# Tuning a helical minibinder against a bacterial acyltransferase

The target was a bacterial acyltransferase: MRPTREGSGTRNRSPATNALLRPPQIDPELAARNTVSLPPAPPLRPATLRQRMLSWAFKRYYRWRLERRWNALRAMGMQLGARVNLPLSVWIDTSHANLISIGDNCGFGDGCLILAHDAMSNEFLDASRIARVTIHDSCHFGARTLILPGVEIGPRAIVGAGSVVTKSIPPGSVAAGNPARVLMTLEEFLARRKRALETALLFRYEEMDPRLMTEERNRALRALLEGRDGFVFGGVAATLAGAGHFVTR

The starting design was an 89-residue minibinder: GNDEFIEKFEELLEKYRREVAEGEADIDEFMAEIGDILADVLNSEENAEQFIAYLREIKDDPESPGDLDDILEFLIEVLEEAIEQLEND

Backbone model:
Amino acid sequence: MRPTREGSGTRNRSPATNALLRPPQIDPELAARNTVSLPPAPPLRPATLRQRMLSWAFKRYYRWRLERRWNALRAMGMQLGARVNLPLSVWIDTSHANLISIGDNCGFGDGCLILAHDAMSNEFLDASRIARVTIHDSCHFGARTLILPGVEIGPRAIVGAGSVVTKSIPPGSVAAGNPARVLMTLEEFLARRKRALETALLFRYEEMDPRLMTEERNRALRALLEGRDGFVFGGVAATLAGAGHFVTR
Amino acid sequence: GNDEFIEKFEELLEKYRREVAEGEADIDEFMAEIGDILADVLNSEENAEQFIAYLREIKDDPESPGDLDDILEFLIEVLEEAIEQLEND
Repeated sequence: MRPTREGSGTRNRSPATNALLRPPQIDPELAARNTVSLPPAPPLRPATLRQRMLSWAFKRYYRWRLERRWNALRAMGMQLGARVNLPLSVWIDTSHANLISIGDNCGFGDGCLILAHDAMSNEFLDASRIARVTIHDSCHFGARTLILPGVEIGPRAIVGAGSVVTKSIPPGSVAAGNPARVLMTLEEFLARRKRALETALLFRYEEMDPRLMTEERNRALRALLEGRDGFVFGGVAATLAGAGHFVTR
Repeated sequence: GNDEFIEKFEELLEKYRREVAEGEADIDEFMAEIGDILADVLNSEENAEQFIAYLREIKDDPESPGDLDDILEFLIEVLEEAIEQLEND
């Protein structure tokens, strides 16, 4: 490991694009042992200039759309850290965005909802509840997780898809359900995943590019995963290298 | 001629502003429609430079309400980056 870029002088870059980040990597011996190749894809015709420009333009536009939304949320008073994967499909209580805080390195699946108020007692008590939502660093949320007002989550927490978070989730926890409950520590979860990786089929991130998926490759992949799980590796490095320009700065 | 894509853009921009006022605007639809104009504009460096100059002129117009400045700035940036890519290709 070489610390070659520290203190390299002035650069106009955001924390989200800092080249000094060191992404995790799969164990090289595990990858060498367990990586599986799908049947060869036919050679793709080279992309035309028009096709390359359209692909580039779509990515450039989508990144601009995300940044426009993130800037608007911050202007509303929401605290939003760096390297957060916050898709457009995540619903934010924008009228109370100033009560919401999200730390660094968080990720949200599609369709998550974050609420900092509820109006359930208005008719009866002329009162609407508001409360802070604090999501600390390194928290990851499965698709369609609902986060209710008044909770503090993490740091280093995982919340399963479809969960309803009604109460705070401690540091280093994995939780799920409706209402969400702590299922295990993050350490226990990662230990289970490490054990699973020892015998699992591994696929390179680049192999899963949809443009390479033929009927033959699809059939092979389905057959390989009959009754078992696989893992795809190398995606974190690809995202940080700009393949996925979809994290906050 | 060179005015054709400017006239098309002005029509789309006026439509988008009307839709914003009515609360029915869809920025993704607007940008898709603009994409067709950009494809034609990028067939010629002269046309692309003319369009960039036009976009700067309307963005810098003191009577402009400024509500579309982020969109206009984005279009200028995309066109400039696209010309640079074409020159390097």

The site was a helical stretch of the target, from L49 to R68, that mixed arginines with greasy side chains such as W56, Y61 and W64. The binder met it mainly with helices 2 and 4. Every structure and binding effect here was computed, and none was checked by experiment.

Each candidate was built from and compared with the parent sequence, the best design up to that point. Mutations always refer to the binder, and their contact partners to the target.

## D70N+A82W

On helix 4, D70 lay against W64 and formed a salt bridge with R68, while A82 grazed M53 and W56. The predicted effect was strongly negative. No reliable bound arrangement emerged, so lost charge and added bulk were both possible causes.

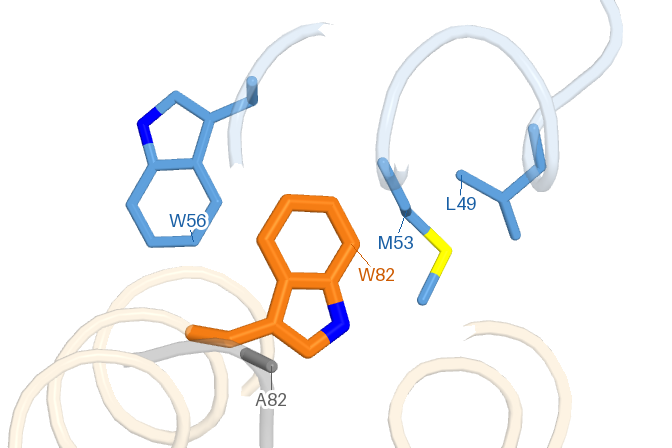
A82W beside target L49, M53 and W56, with the old side chain gray, the new one orange and target residues blue. Here and below, any dashes link polar atoms that lie close in one sampled model; a bond that most other predictions lack is treated as absent in the text.

## I27W+A82V

I27, on helix 2, rested against W64 and R65, and A82 was again the light contact with M53 and W56. This pair also had a large negative predicted effect. The complex could not be modeled with confidence; either larger side chain may have crowded it.

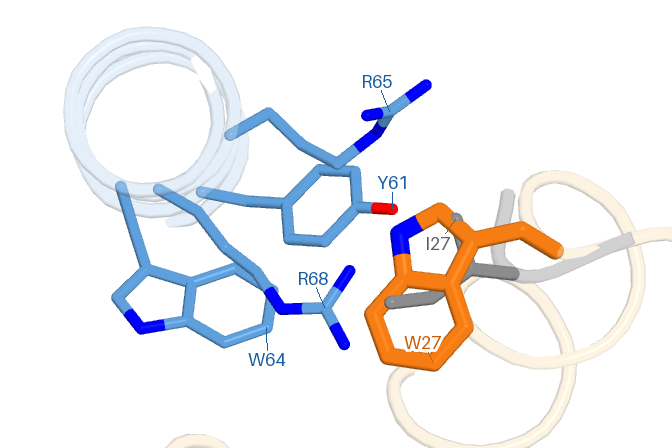
I27W overlaid on the parent's pose, near target Y61, W64, R65 and R68.

## D70E+Q85G

D70 touched W64 and R68, and Q85, late in helix 4, leaned on W56. The prediction was negative. E70 kept the R68 bridge but left W64, and G85 gave up W56. Binder D89 lost its bridge to R52, although A39 and L42 gained contacts. Glycine may also have loosened the helix.

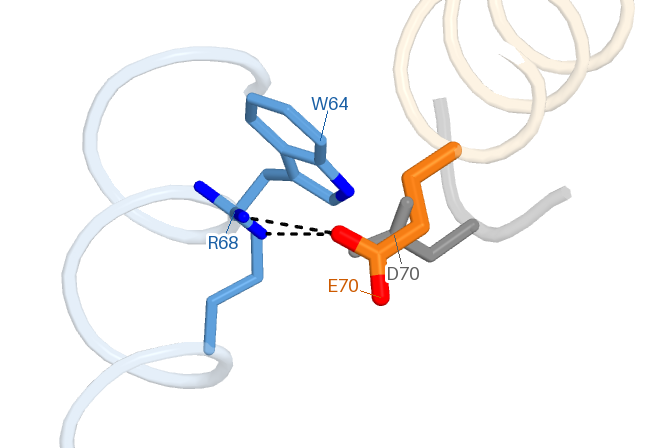
D70E with target W64 and R68.

## I27L+D70N

Both original residues touched W64, with I27 also reaching R65 and D70 pairing with R68. Conservative as the mutations looked, their predicted effect was sharply negative. L27 retained only W64, and neutral N70 merely brushed it. Binder D67 picked up R68, apparently without making up for the losses.

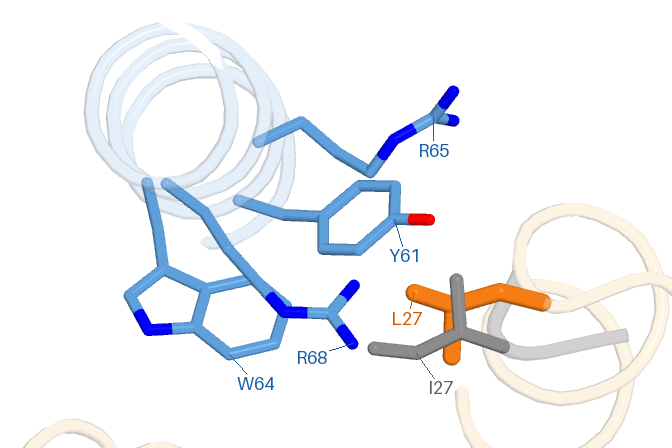
I27L among target Y61, W64, R65 and R68.

## Q85R+D89A

Q85 lay against W56, and the terminal D89 formed a salt bridge with R52. Here the predicted effect was positive, and the candidate became the parent sequence. R85 contacted both M53 and W56, while A89 had no lasting partner. Elsewhere, binder A39 gained L54 and I71 eased away from W64. Arginine's long side chain may have covered the greasy surface better, though neither mutation was tried alone.

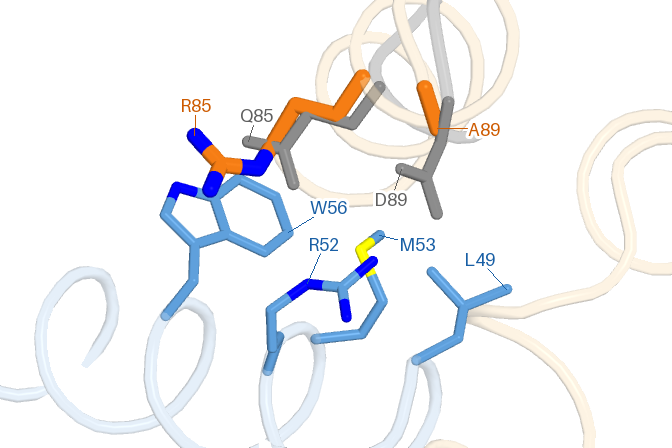
Q85R+D89A with target L49, R52, M53 and W56.

## A39S+L86Y

A39, on helix 2, touched L54 and made a backbone hydrogen bond to R50; L86, on helix 4, sat against L49 and M53. Modeling gave a negative effect. S39 lost its contacts and Y86 kept only L49, though binder I71 and A89 gained some packing. More polar side chains probably suited this greasy patch less well.

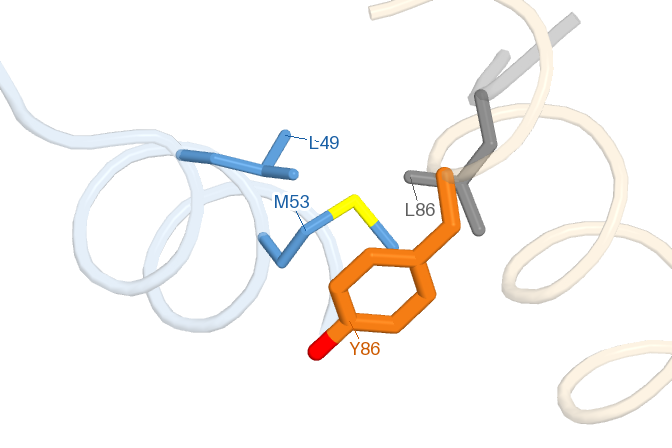
L86Y beside target L49 and M53.

## L42I+E81L

L42, on helix 2, skimmed M53, L54, W56 and A57. E81, on helix 4, lay along W56 and bridged to R60. The predicted effect was heavily negative, with no trustworthy placement of the binder. Leucine could not replace the charge pairing, a plausible cause, but L42I might have contributed.

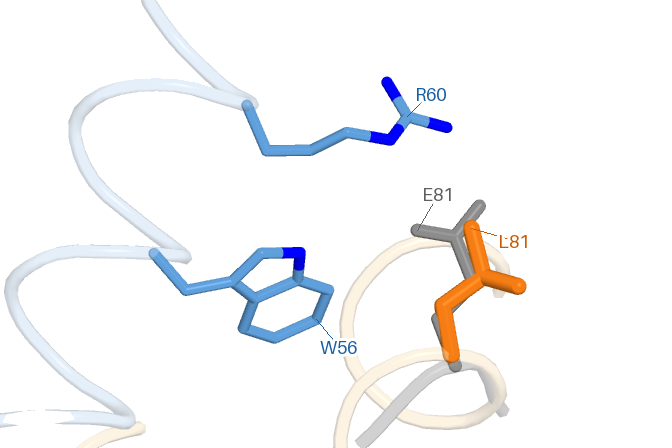
E81L superimposed on the parent's pose, with target W56 and R60.

## I27Q+D70W

I27 supplied nonpolar contact with W64 and R65, and D70 touched W64 while pairing with R68. A large negative effect was predicted. The binding geometry remained unresolved, perhaps because the pair removed both a hydrophobic side chain and an acid from one end of the site.

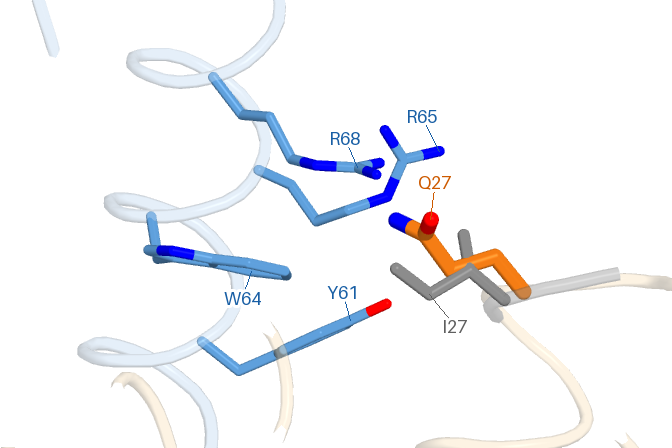
I27Q laid over the parent's pose, near target Y61, W64, R65 and R68.

## D40P+A82I

D40, on helix 2, formed a salt bridge with R50, and A82 now rested on W56. The predicted effect came out negative. I82 reached M53 as well as W56, but P40 had no stable partner and binder A39 lost L54. Proline, lacking both the charge and a backbone NH, may have disturbed the helix.

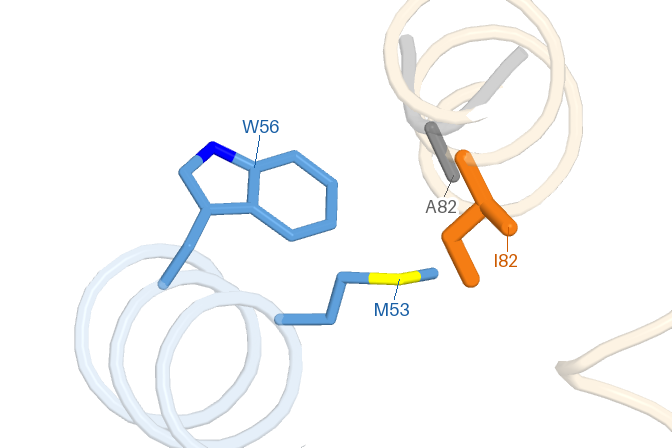
A82I against target M53 and W56.

## I71M+E77Y

Along helix 4, I71 only brushed W64, while E77 paired with R60. The pair's predicted effect was strongly negative. No dependable complex was obtained. Losing an acidic partner for R60 could explain that, although the methionine's role was unknown.

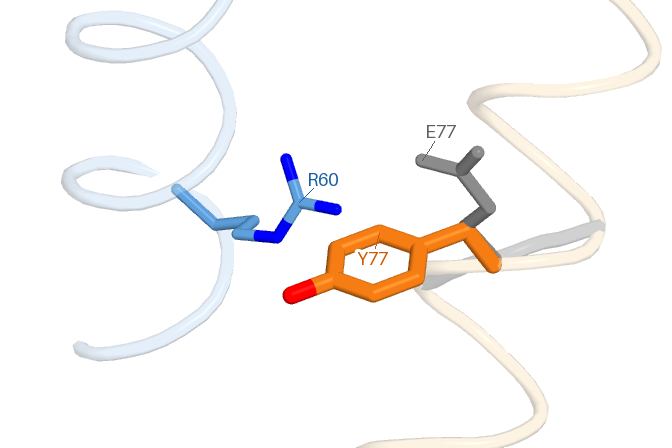
E77Y overlaid on the parent's pose, facing target R60.

## A39L+N43E

On helix 2, A39 touched L54 and hydrogen-bonded to R50 through its backbone, and N43 touched L49. The prediction was positive, so these mutations joined Q85R+D89A in the parent sequence. L39 kept L54 without the hydrogen bond, and E43 had no consistent partner. Binder I71 regained W64, and A89 met L49. Leucine may have fitted L54 better, or glutamate suited the arginine-rich surroundings, but the contacts did not settle it.

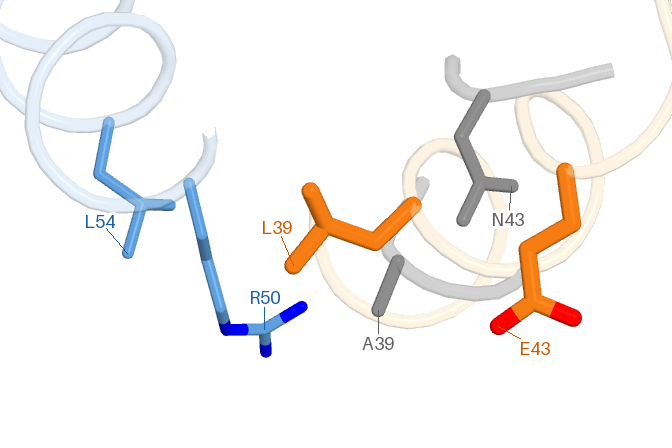
A39L+N43E with target R50 and L54, the old binder superimposed on the new pose.

## D70Q+I71F

D70 was salt-bridged to R68, and its neighbor I71 sat against W64. The predicted effect was negative by a wide margin. F71 reached both Y61 and W64, and helix 2 gained contacts, but Q70 offered R68 only a hydrogen bond and binder A89 left L49. The extra contacts seemingly could not replace the charge pair.

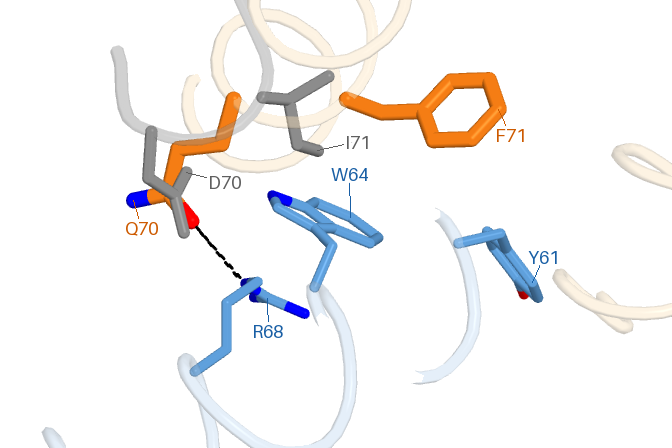
D70Q+I71F with target Y61, W64 and R68.

## L42F+I71F

L42 had no persistent target contact in this parent, and I71 touched W64. The predicted effect was about neutral, and the parent sequence stayed. F42 spread across R50, M53, L54 and A57, and F71 again met Y61 and W64. However, binder I27 lost W64, E77 lost R60 and L86 lost L49, so gains and losses may have canceled. Seeing F71 tolerated here pointed toward D70Q as the previous candidate's liability, without proving it.

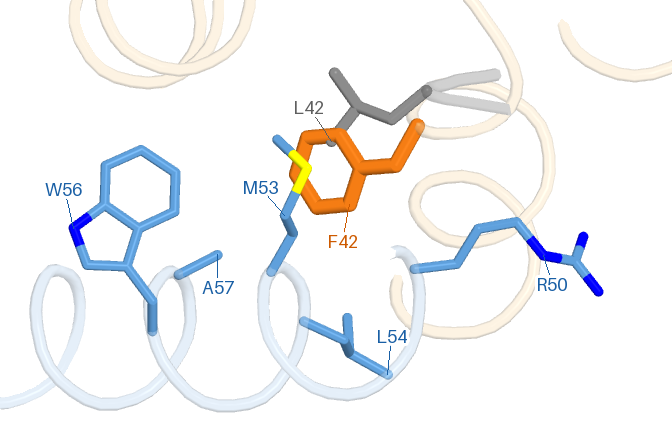
L42F with target R50, M53, L54, W56 and A57, the old binder laid onto the new pose.

## D28E+E81I

D28, on helix 2, hydrogen-bonded to Y61 and bridged to R65; E81 contacted W56 and R60. Together the mutations had a severely negative predicted effect. The binder's position was left uncertain. As with E81L, an acid facing R60 was gone, and the longer E28 may also have fitted poorly.

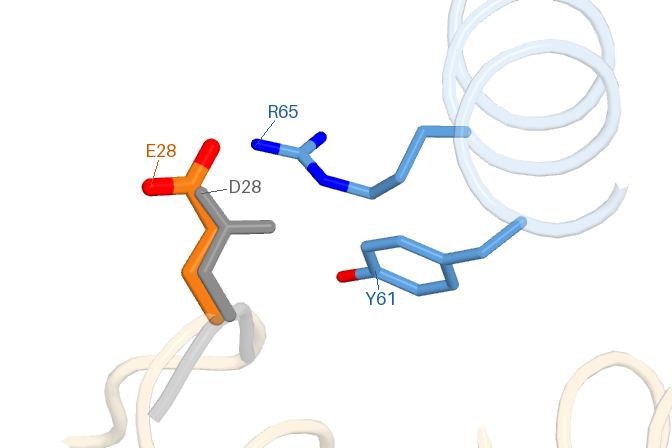
D28E superimposed on the parent's pose, beside target Y61 and R65.

## F74L+A89L

F74, midway along helix 4, nestled among R60, Y61 and W64, and A89 touched L49. The predicted effect was strongly negative. Both leucines kept those partners, yet binder E81 lost its R60 bridge, A82 lost W56 and R85 lost M53. A smaller side chain at 74 or a larger one at 89 may have shifted the helix.

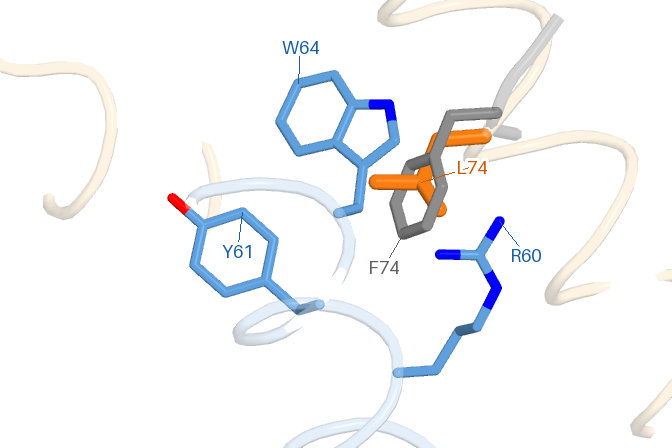
F74L among target R60, Y61 and W64.

## M31A+F74M

M31, on helix 2, lay against Y61, which F74 also touched along with R60 and W64. Modeling predicted a large negative effect and gave no credible bound structure. Trimming one side chain and removing the other's ring probably left Y61 poorly supported.

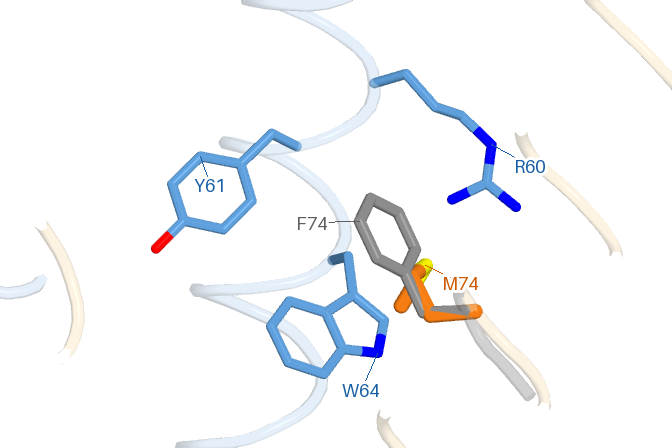
F74M overlaid on the parent's pose, with target R60, Y61 and W64.

## What the target wanted

The best design carried A39L+N43E+Q85R+D89A. Its predicted binding improved on the start, and its interface was modeled with confidence.

Its sequence was: GNDEFIEKFEELLEKYRREVAEGEADIDEFMAEIGDILLDVLESEENAEQFIAYLREIKDDPESPGDLDDILEFLIEVLEEAIERLENA

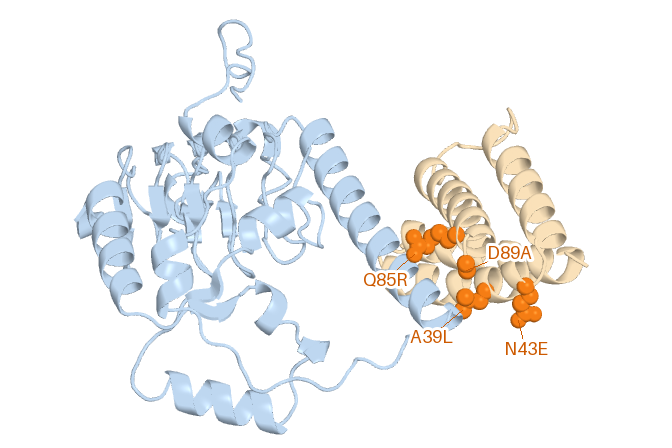
The final complex, with the target pale blue, the binder pale orange and side chains that differ from the start as orange spheres.

The predictions favored a hydrophobic center flanked by acids. Binder F74 sat among target R60, Y61 and W64, supported by I27, M31 and I71, and both candidates that removed its ring fared much worse. Among the binder's acids, D28 paired with R65, D70 with R68, and E77 and E81 with R60. Every candidate that changed one of these lost ground, even when glutamate replaced aspartate, whereas the bridge from binder D89 to R52 appeared dispensable.

Toward the other end, the models favored nonpolar coverage of target L49, M53, L54 and W56. The binder supplied it with L39, V78, A82, L86, A89 and the long side chain of R85.

Because mutations came in pairs, the advice on single positions remained an inference. The predictions favored keeping I27 and a small residue at 82, and avoiding neutral replacements for the four acids, proline or glycine in the contacting helices, and bulk that added contacts in one place while displacing them in another.